The target is a Tim10-like domain-containing protein from flowering plants (Mesangiospermae), or possibly one domain of it. The site is a helical surface where hydrophobic side chains lie among glutamines, asparagines and glutamates.

Target sequence: MNGIAAMSEQLLSERIRQKLNEVNVAAQTQLSPIQDHVNFTLQQAYFKCAHECFDRRRSQQDISNCVENCSVPVVRAQQGVENEMAKFQTSCAMKI

The starting binder is an antibody Fv: VH: QVQLVQSGAEVKKPGSSVKVSCKASGGLFFLYLAHWVRQAPGQGLEYLGYIDLTFGVTNYNEKFKGRVTITADKSTSTAYMELSSLRSEDTAVYYCARNYIFKSFRFEIYWGQGTMVTVSS VL: DVVMTQSPLSLPVTLGQPASISCRSSQSLVDSDGDNYLYWFQQRPGQSPRRLIYKASNRASGVPDRFSGSGSGTDFTLKISRVEAEDVGVYYCMQDLNGLWTFGQGTKLEIK

Modelled complex:
Amino acid sequence: MNGIAAMSEQLLSERIRQKLNEVNVAAQTQLSPIQDHVNFTLQQAYFKCAHECFDRRRSQQDISNCVENCSVPVVRAQQGVENEMAKFQTSCAMKI
Amino acid sequence: QVQLVQSGAEVKKPGSSVKVSCKASGGLFFLYLAHWVRQAPGQGLEYLGYIDLTFGVTNYNEKFKGRVTITADKSTSTAYMELSSLRSEDTAVYYCARNYIFKSFRFEIYWGQGTMVTVSS
Amino acid sequence: DVVMTQSPLSLPVTLGQPASISCRSSQSLVDSDGDNYLYWFQQRPGQSPRRLIYKASNRASGVPDRFSGSGSGTDFTLKISRVEAEDVGVYYCMQDLNGLWTFGQGTKLEIK
Repeated sequence: MNGIAAMSEQLLSERIRQKLNEVNVAAQTQLSPIQDHVNFTLQQAYFKCAHECFDRRRSQQDISNCVENCSVPVVRAQQGVENEMAKFQTSCAMKI
Repeated sequence: QVQLVQSGAEVKKPGSSVKVSCKASGGLFFLYLAHWVRQAPGQGLEYLGYIDLTFGVTNYNEKFKGRVTITADKSTSTAYMELSSLRSEDTAVYYCARNYIFKSFRFEIYWGQGTMVTVSS
Repeated sequence: DVVMTQSPLSLPVTLGQPASISCRSSQSLVDSDGDNYLYWFQQRPGQSPRRLIYKASNRASGVPDRFSGSGSGTDFTLKISRVEAEDVGVYYCMQDLNGLWTFGQGTKLEIK
């Protein structure tokens, strides 16, 4: 009775761990195309902004400051996406 | 906040090589620098070098040139550090860290949990 | 090469008393933007380094206000106004002027 009950609890615990791992793998598979798209879009947005900084009427210092400032919205967007991806992975694990 | 997860502890023989990985939890790599730092038991922090995850440009501490190689896999946002010709004095905890290349965000530094590498006969 | 020198290397402090750690660099850490690229880290036993201070004087998020940084150019100071038991650990200064980091030797803070 006690040995069978202890075996059942351990088997149930192992099944739960296996299911959580399956959810983590499935979540990563769903996120990979989104991560690819985000990485592409952030790069494109930064370089488009930086390209627009080059104006013959600006000093070199003003161009450099403009290019540096292009980083602000891109970094903030990247950080926001990283936070949302963490929430998604947590939400997927909770739905089991 | 990005989380950096490093590969597990390693036990190596002298003369061999070790490769430690460091993955960012969000899978995003744009404009990050990935740094490697080590700490021998009871000792201070010692810098190894960095890689620019976007462009692949590396720069190494002169002390380790010829023995250290830092690489990256953009598709997984993973940086790697390989140290060759291992000696017992290479026994240390190896940390990865990340910041951005931009001056405005260089101060936001994220650390991995560390990877113990033990070099013994 | 930028050399970072800390003093003292060992700092026993009575609880509730102030602590002060000095860091000196072999060259100015002021960049063209006017900022000092000097950081302070705390490393508690068995943990990764934790960022305390950036740009010589700015406290990182979540760092208690009893920690303060000062100095410019080549001479920098980290102060703890009232040392608490949780402050035990090793404190490092670091420069990041060009992306290649250099650490001070570390200062081990202990409660006596």

All structures and binding outcomes here are computed predictions, not laboratory measurements. Numbering runs sequentially along each chain, not by an antibody scheme. Binder residues carry VH or VL; unlabelled residues are the target's.

What does VH Leu28Asp/Tyr32Asp do to CDR-H1? The leucine rests against Val38, Gln78, Val81 and Glu82, and the tyrosine hydrogen-bonds to Glu82. The predicted loss is large, and the starting design remains the parent sequence. The antibody cannot be placed reliably, though two carboxylates near Glu82 would plausibly be repelled.

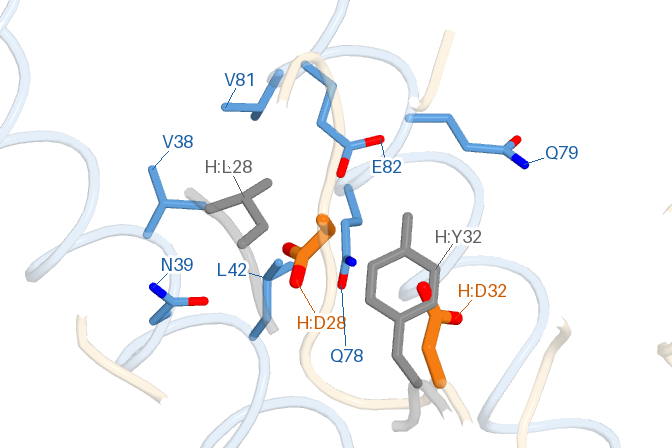
VH Leu28Asp/Tyr32Asp is overlaid on the earlier pose near Val38, Val81 and Glu82, with old side chains gray, new ones orange and target residues blue. Here and below, any dashes link polar atoms that lie close in one sampled model; the discussion ignores those that don't recur across predictions.

What about VH Gly26Gln/Ser104Arg? The CDR-H1 glycine's backbone bonds to Gln35, while the CDR-H3 serine bonds to Glu68 through both backbone and side chain. The modelled interaction gets stronger, and this becomes the parent sequence. Both backbone bonds survive. The glutamine lies against Glu82 and Met85 and bonds to Gln89, as does the VH Ser25 backbone; the arginine bonds to Asn69 and touches Val72. Longer reach probably helps, but neither substitution can be credited alone.

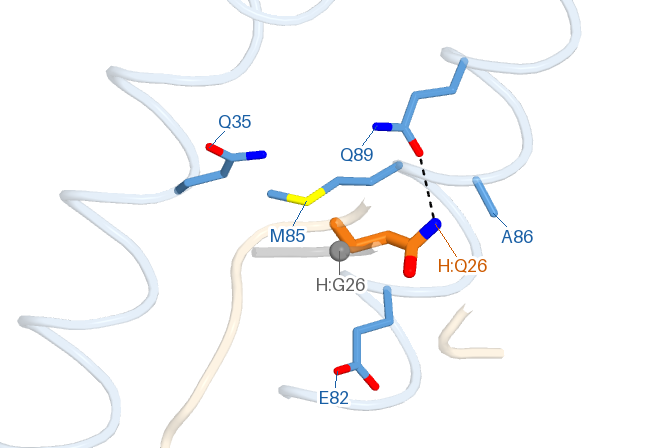
VH Gly26Gln appears with Gln35, Glu82, Met85 and Gln89.

How does VH Gln26Tyr/Tyr32Asn fare, replacing two residues that touch Glu82? It is predicted to impair binding and is dropped. VH Tyr26 meets Met85, Ala86 and Gln89 without the glutamine's hydrogen bonds, and VH Asn32 only grazes Gln78. Lost polar contacts at either position could be responsible.

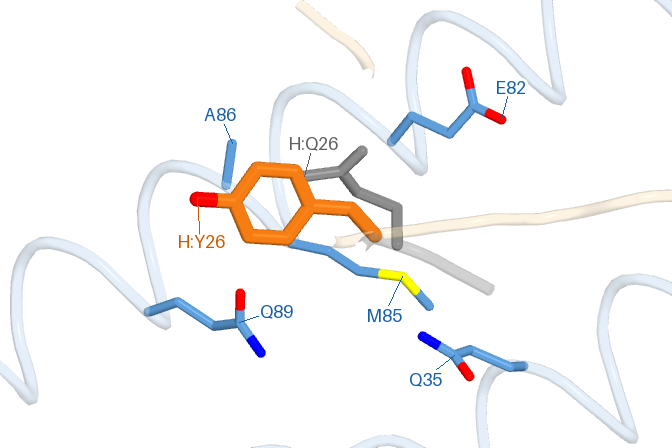
VH Gln26Tyr is shown beside Met85, Ala86 and Gln89.

What happens when VH Leu28Gly removes the side chain lying among Gln35, Val38, Gln78, Val81 and Glu82? The modelled interaction gets much weaker. Glycine makes no lasting contact, the antibody shifts, and backbone bonds to Gln35, Asn83 and Gln89 disappear. The leucine, which stays, seems to anchor the loop.

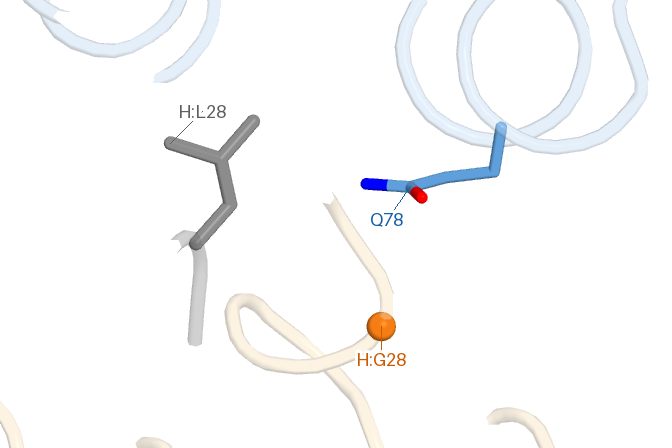
VH Leu28Gly is drawn near Gln78, with the old binder overlaid on the new pose.

What follows from VH Tyr32Arg/Phe102Thr? The tyrosine engages Glu82, and the CDR-H3 phenylalanine contacts Tyr46, Glu68, Ser71 and Val75. The pair is predicted to destabilize the complex greatly and is discarded. No dependable arrangement emerges, so contacts cannot explain this round.

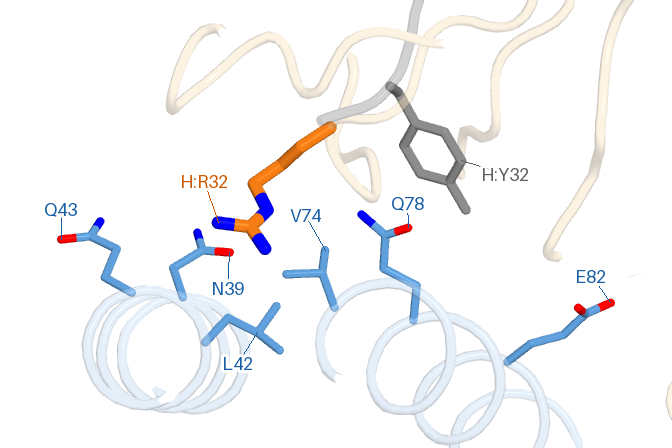
VH Tyr32Arg appears with target residues including Gln78 and Glu82.

And VH Phe30Arg/Tyr110Asn? The CDR-H1 phenylalanine covers Leu42, Gln43, Tyr46, Phe47 and Val74; the CDR-H3 tyrosine only brushes Gln79. The result is a predicted loss, leaving the parent sequence unchanged. Arginine holds only Gln43, with a hydrogen bond, and asparagine finds no stable partner. Uncovering the largely hydrophobic patch is a likely cost, though both substitutions may contribute.

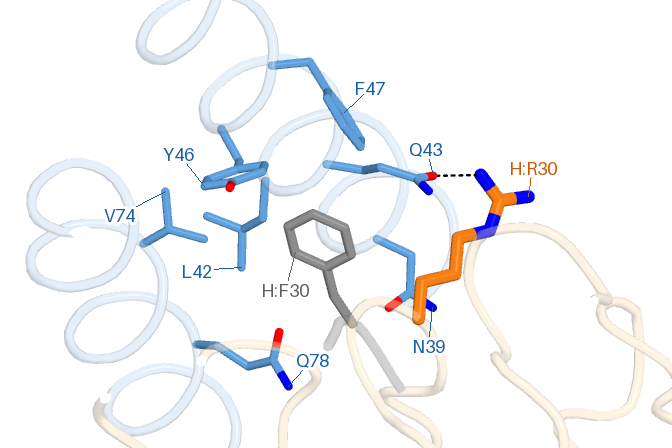
VH Phe30Arg is shown with Leu42, Gln43, Tyr46 and Phe47.

How do the smaller side chains of VH Phe30Val/Glu108Ala compare? They replace that same ring and a CDR-H3 glutamate bonded to Gln79. The modelled interaction gets weaker, and neither is kept. Valine touches Asn39 and Gln43, its backbone bonding to Gln78, while alanine has no persistent contact. Valine may be too short to span the patch, but the lost Gln79 bond could also matter.

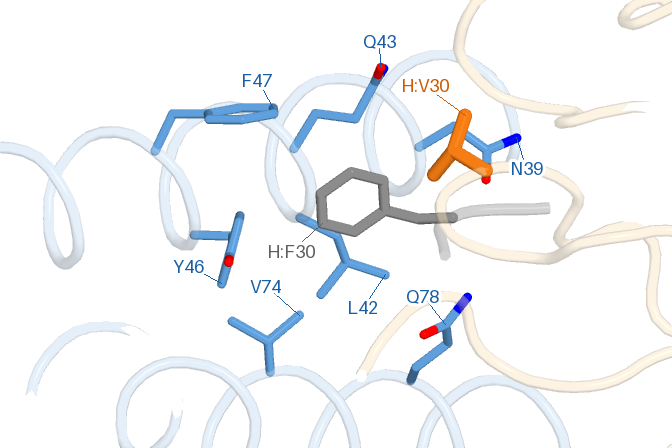
VH Phe30Val is drawn with Asn39, Gln43, Tyr46 and Gln78.

What does VH Phe30Ser do alone, exchanging the ring on that patch for a hydroxyl? It is predicted to impair binding, so phenylalanine stays. Serine hydrogen-bonds to Asn39, Gln43 and, through its backbone, Gln78, while neighbouring VH Phe29 loses its packing. The polar bonds apparently cannot repay the lost hydrophobic burial.

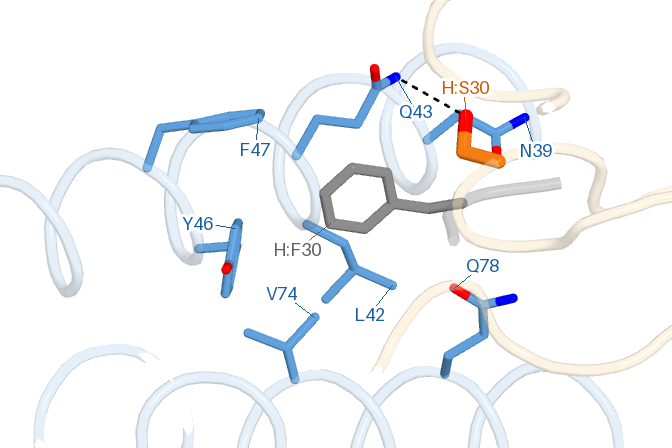
VH Phe30Ser appears with Asn39, Gln43, Phe47 and Gln78.

Where does VH Phe30Gln/Tyr32His lead, changing both the ring on the patch and the tyrosine bonded to Glu82? It brings a predicted loss and is set aside. Glutamine bonds to Asn39 and touches Gln43, while histidine scarcely reaches Gln78. Leaving the patch and releasing Glu82 may both count.

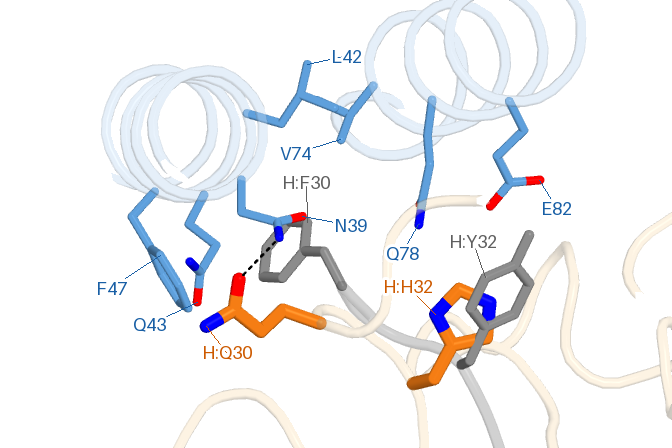
VH Phe30Gln/Tyr32His is shown with Asn39, Gln43, Gln78 and Glu82.

What of VH Phe105Val, which shrinks a CDR-H3 residue lying on Ser71, Val72 and Val75? It is predicted to stabilize the complex and joins the parent sequence. Valine keeps those partners. Elsewhere VH Val2 meets Glu82, VH Leu31 meets Ser71 and VH Arg104 settles against Glu68, although VH Glu108 loses its Gln79 bond. Perhaps the smaller side chain lets the antibody sit more snugly.

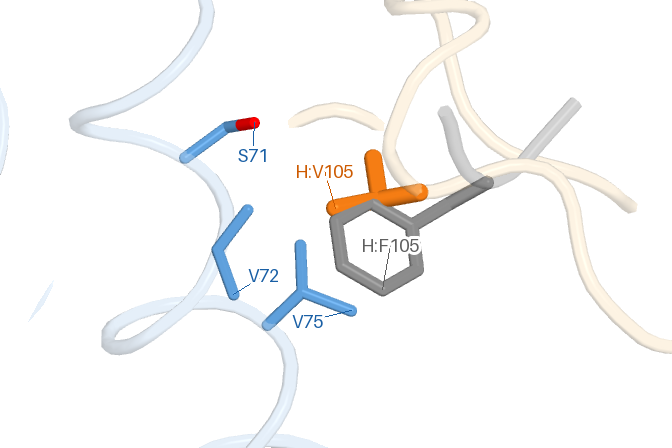
VH Phe105Val is drawn beside Ser71, Val72 and Val75.

How is VH Arg104Tyr received? Arginine lies along Glu68, Asn69 and Val72, bonding to Asn69 and, by its backbone, Glu68. The modelled interaction gets far weaker, so arginine remains. Tyrosine still touches Glu68 and Asn69 but bonds to neither. Its rigid ring may disturb the backbone bond that both serine and arginine allow.

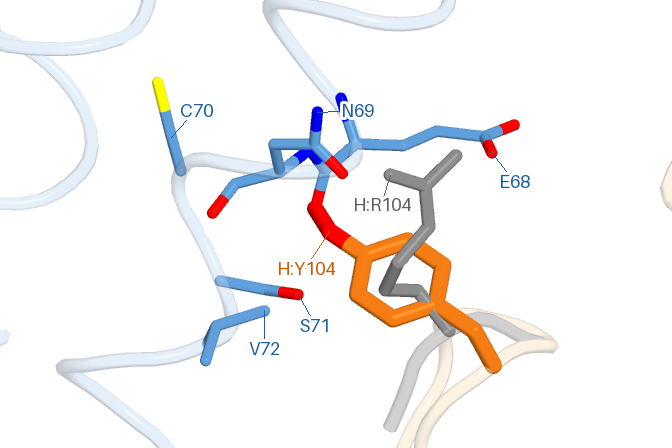
VH Arg104Tyr appears with Glu68, Asn69 and Val72.

Does one carbon matter in VH Leu28Val, where leucine reaches Val38, Val81 and their polar neighbours? The predicted loss is large, and leucine is retained. Valine keeps no regular contact, VH Phe29 loses its backbone bond to Asn39, and VH Phe30 leaves Leu42. As with glycine, insufficient reach seems to unsettle the loop.

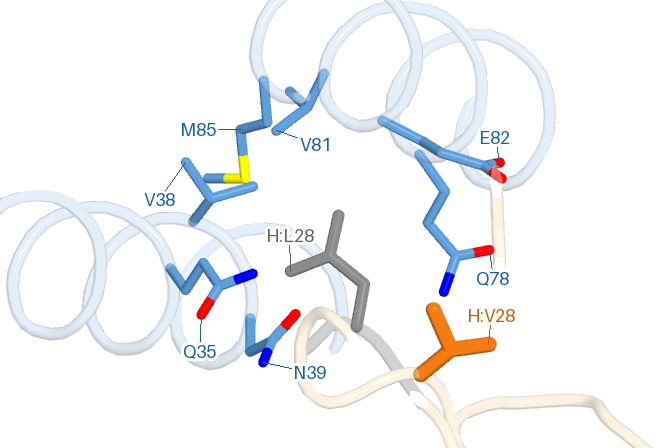
VH Leu28Val is shown with Val38, Gln78, Val81 and Glu82.

What comes of VH Gln26Asp/Phe107Tyr? The glutamine contacts Gln35, Glu82, Met85 and Gln89; the CDR-H3 phenylalanine skims Val75 and Gln79. This round is predicted to impair binding severely, and the parent sequence stands. Tyrosine is just as peripheral, while aspartate gives up Met85 and Gln89 and puts negative charge beside Glu82. Repulsion is plausible, though not tested separately.

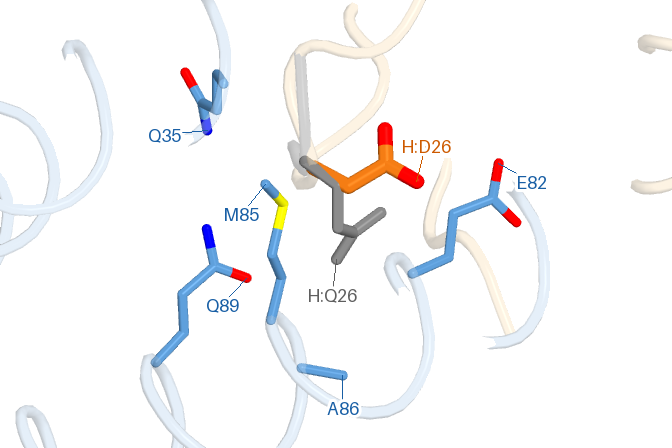
VH Gln26Asp is drawn with Gln35, Glu82 and Gln89.

What would you expect from VH Leu28Ile/Tyr32Lys, replacing the leucine on Val38 and Val81 and the tyrosine on Glu82? The modelled interaction gets much weaker, and the pair is dropped. Lysine forms a salt bridge with Glu82; isoleucine gains Met85 but loses Gln35 and Val81. Either altered branching or the missing ring might account for it.

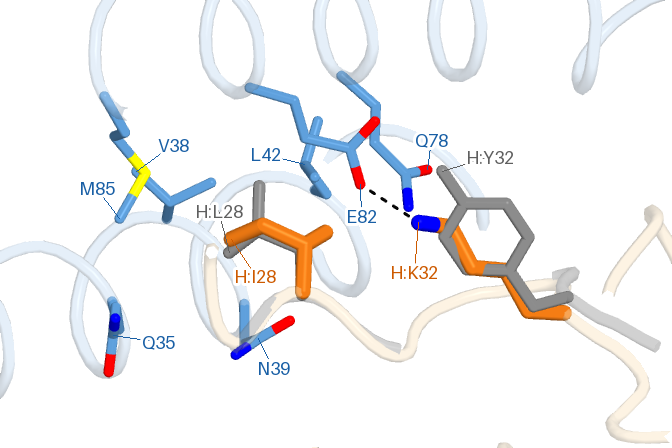
VH Leu28Ile/Tyr32Lys appears with Val38, Gln78, Glu82 and Met85.

And VH Tyr32Arg by itself, putting positive charge where tyrosine both lies against and bonds to Glu82? It is predicted to destabilize the complex sharply, so tyrosine stays. Arginine does form a salt bridge with Glu82, so contacts alone do not explain the result. An exposed, flexible ion pair may be worth less than a well-seated ring.

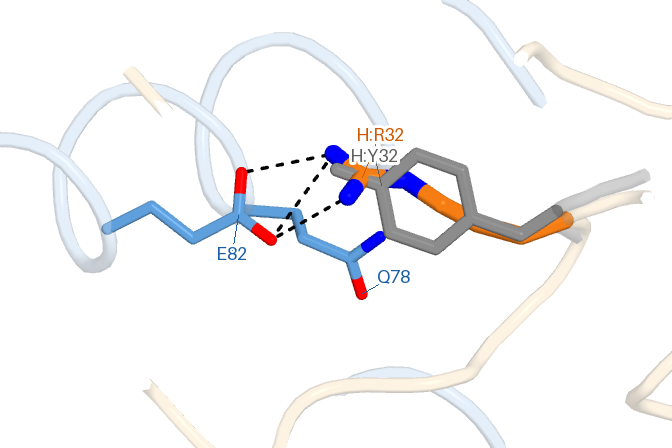
VH Tyr32Arg is shown beside Gln78 and Glu82.

The best design carries VH Gly26Gln/Ser104Arg/Phe105Val with VL unchanged, giving a confidently modelled interface and a large predicted gain over the start.

Final sequence: VH: QVQLVQSGAEVKKPGSSVKVSCKASQGLFFLYLAHWVRQAPGQGLEYLGYIDLTFGVTNYNEKFKGRVTITADKSTSTAYMELSSLRSEDTAVYYCARNYIFKRVRFEIYWGQGTMVTVSS VL: DVVMTQSPLSLPVTLGQPASISCRSSQSLVDSDGDNYLYWFQQRPGQSPRRLIYKASNRASGVPDRFSGSGSGTDFTLKISRVEAEDVGVYYCMQDLNGLWTFGQGTKLEIK

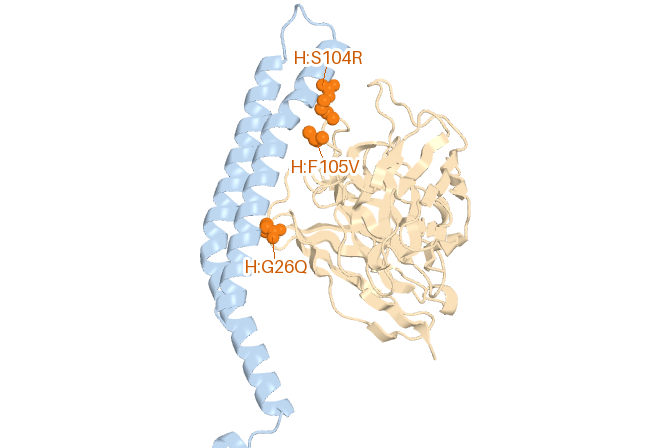
The final complex shows the target in pale blue, the binder in pale orange and the VH Gly26Gln/Ser104Arg/Phe105Val side chains as orange spheres.

So what does this target want? The predictions favor an interface carried by CDR-H1 and CDR-H3. In CDR-H1 they favor leucine at VH 28 to reach Val38 and Val81, phenylalanine at VH 30 over the hydrophobic patch, and tyrosine at VH 32 against Glu82. They also favor long hydrogen-bonding side chains, introduced together as glutamine at VH 26 and arginine at VH 104, and a compact hydrophobe at VH 105. VH Phe102 packs against the target too, but is never tested alone.

They argue against shortening VH 28, making VH 30 small or polar, putting tyrosine at VH 104 and, more tentatively, placing acids near Glu82. Nor do they favor trading a well-packed ring for extra hydrogen bonds or a salt bridge.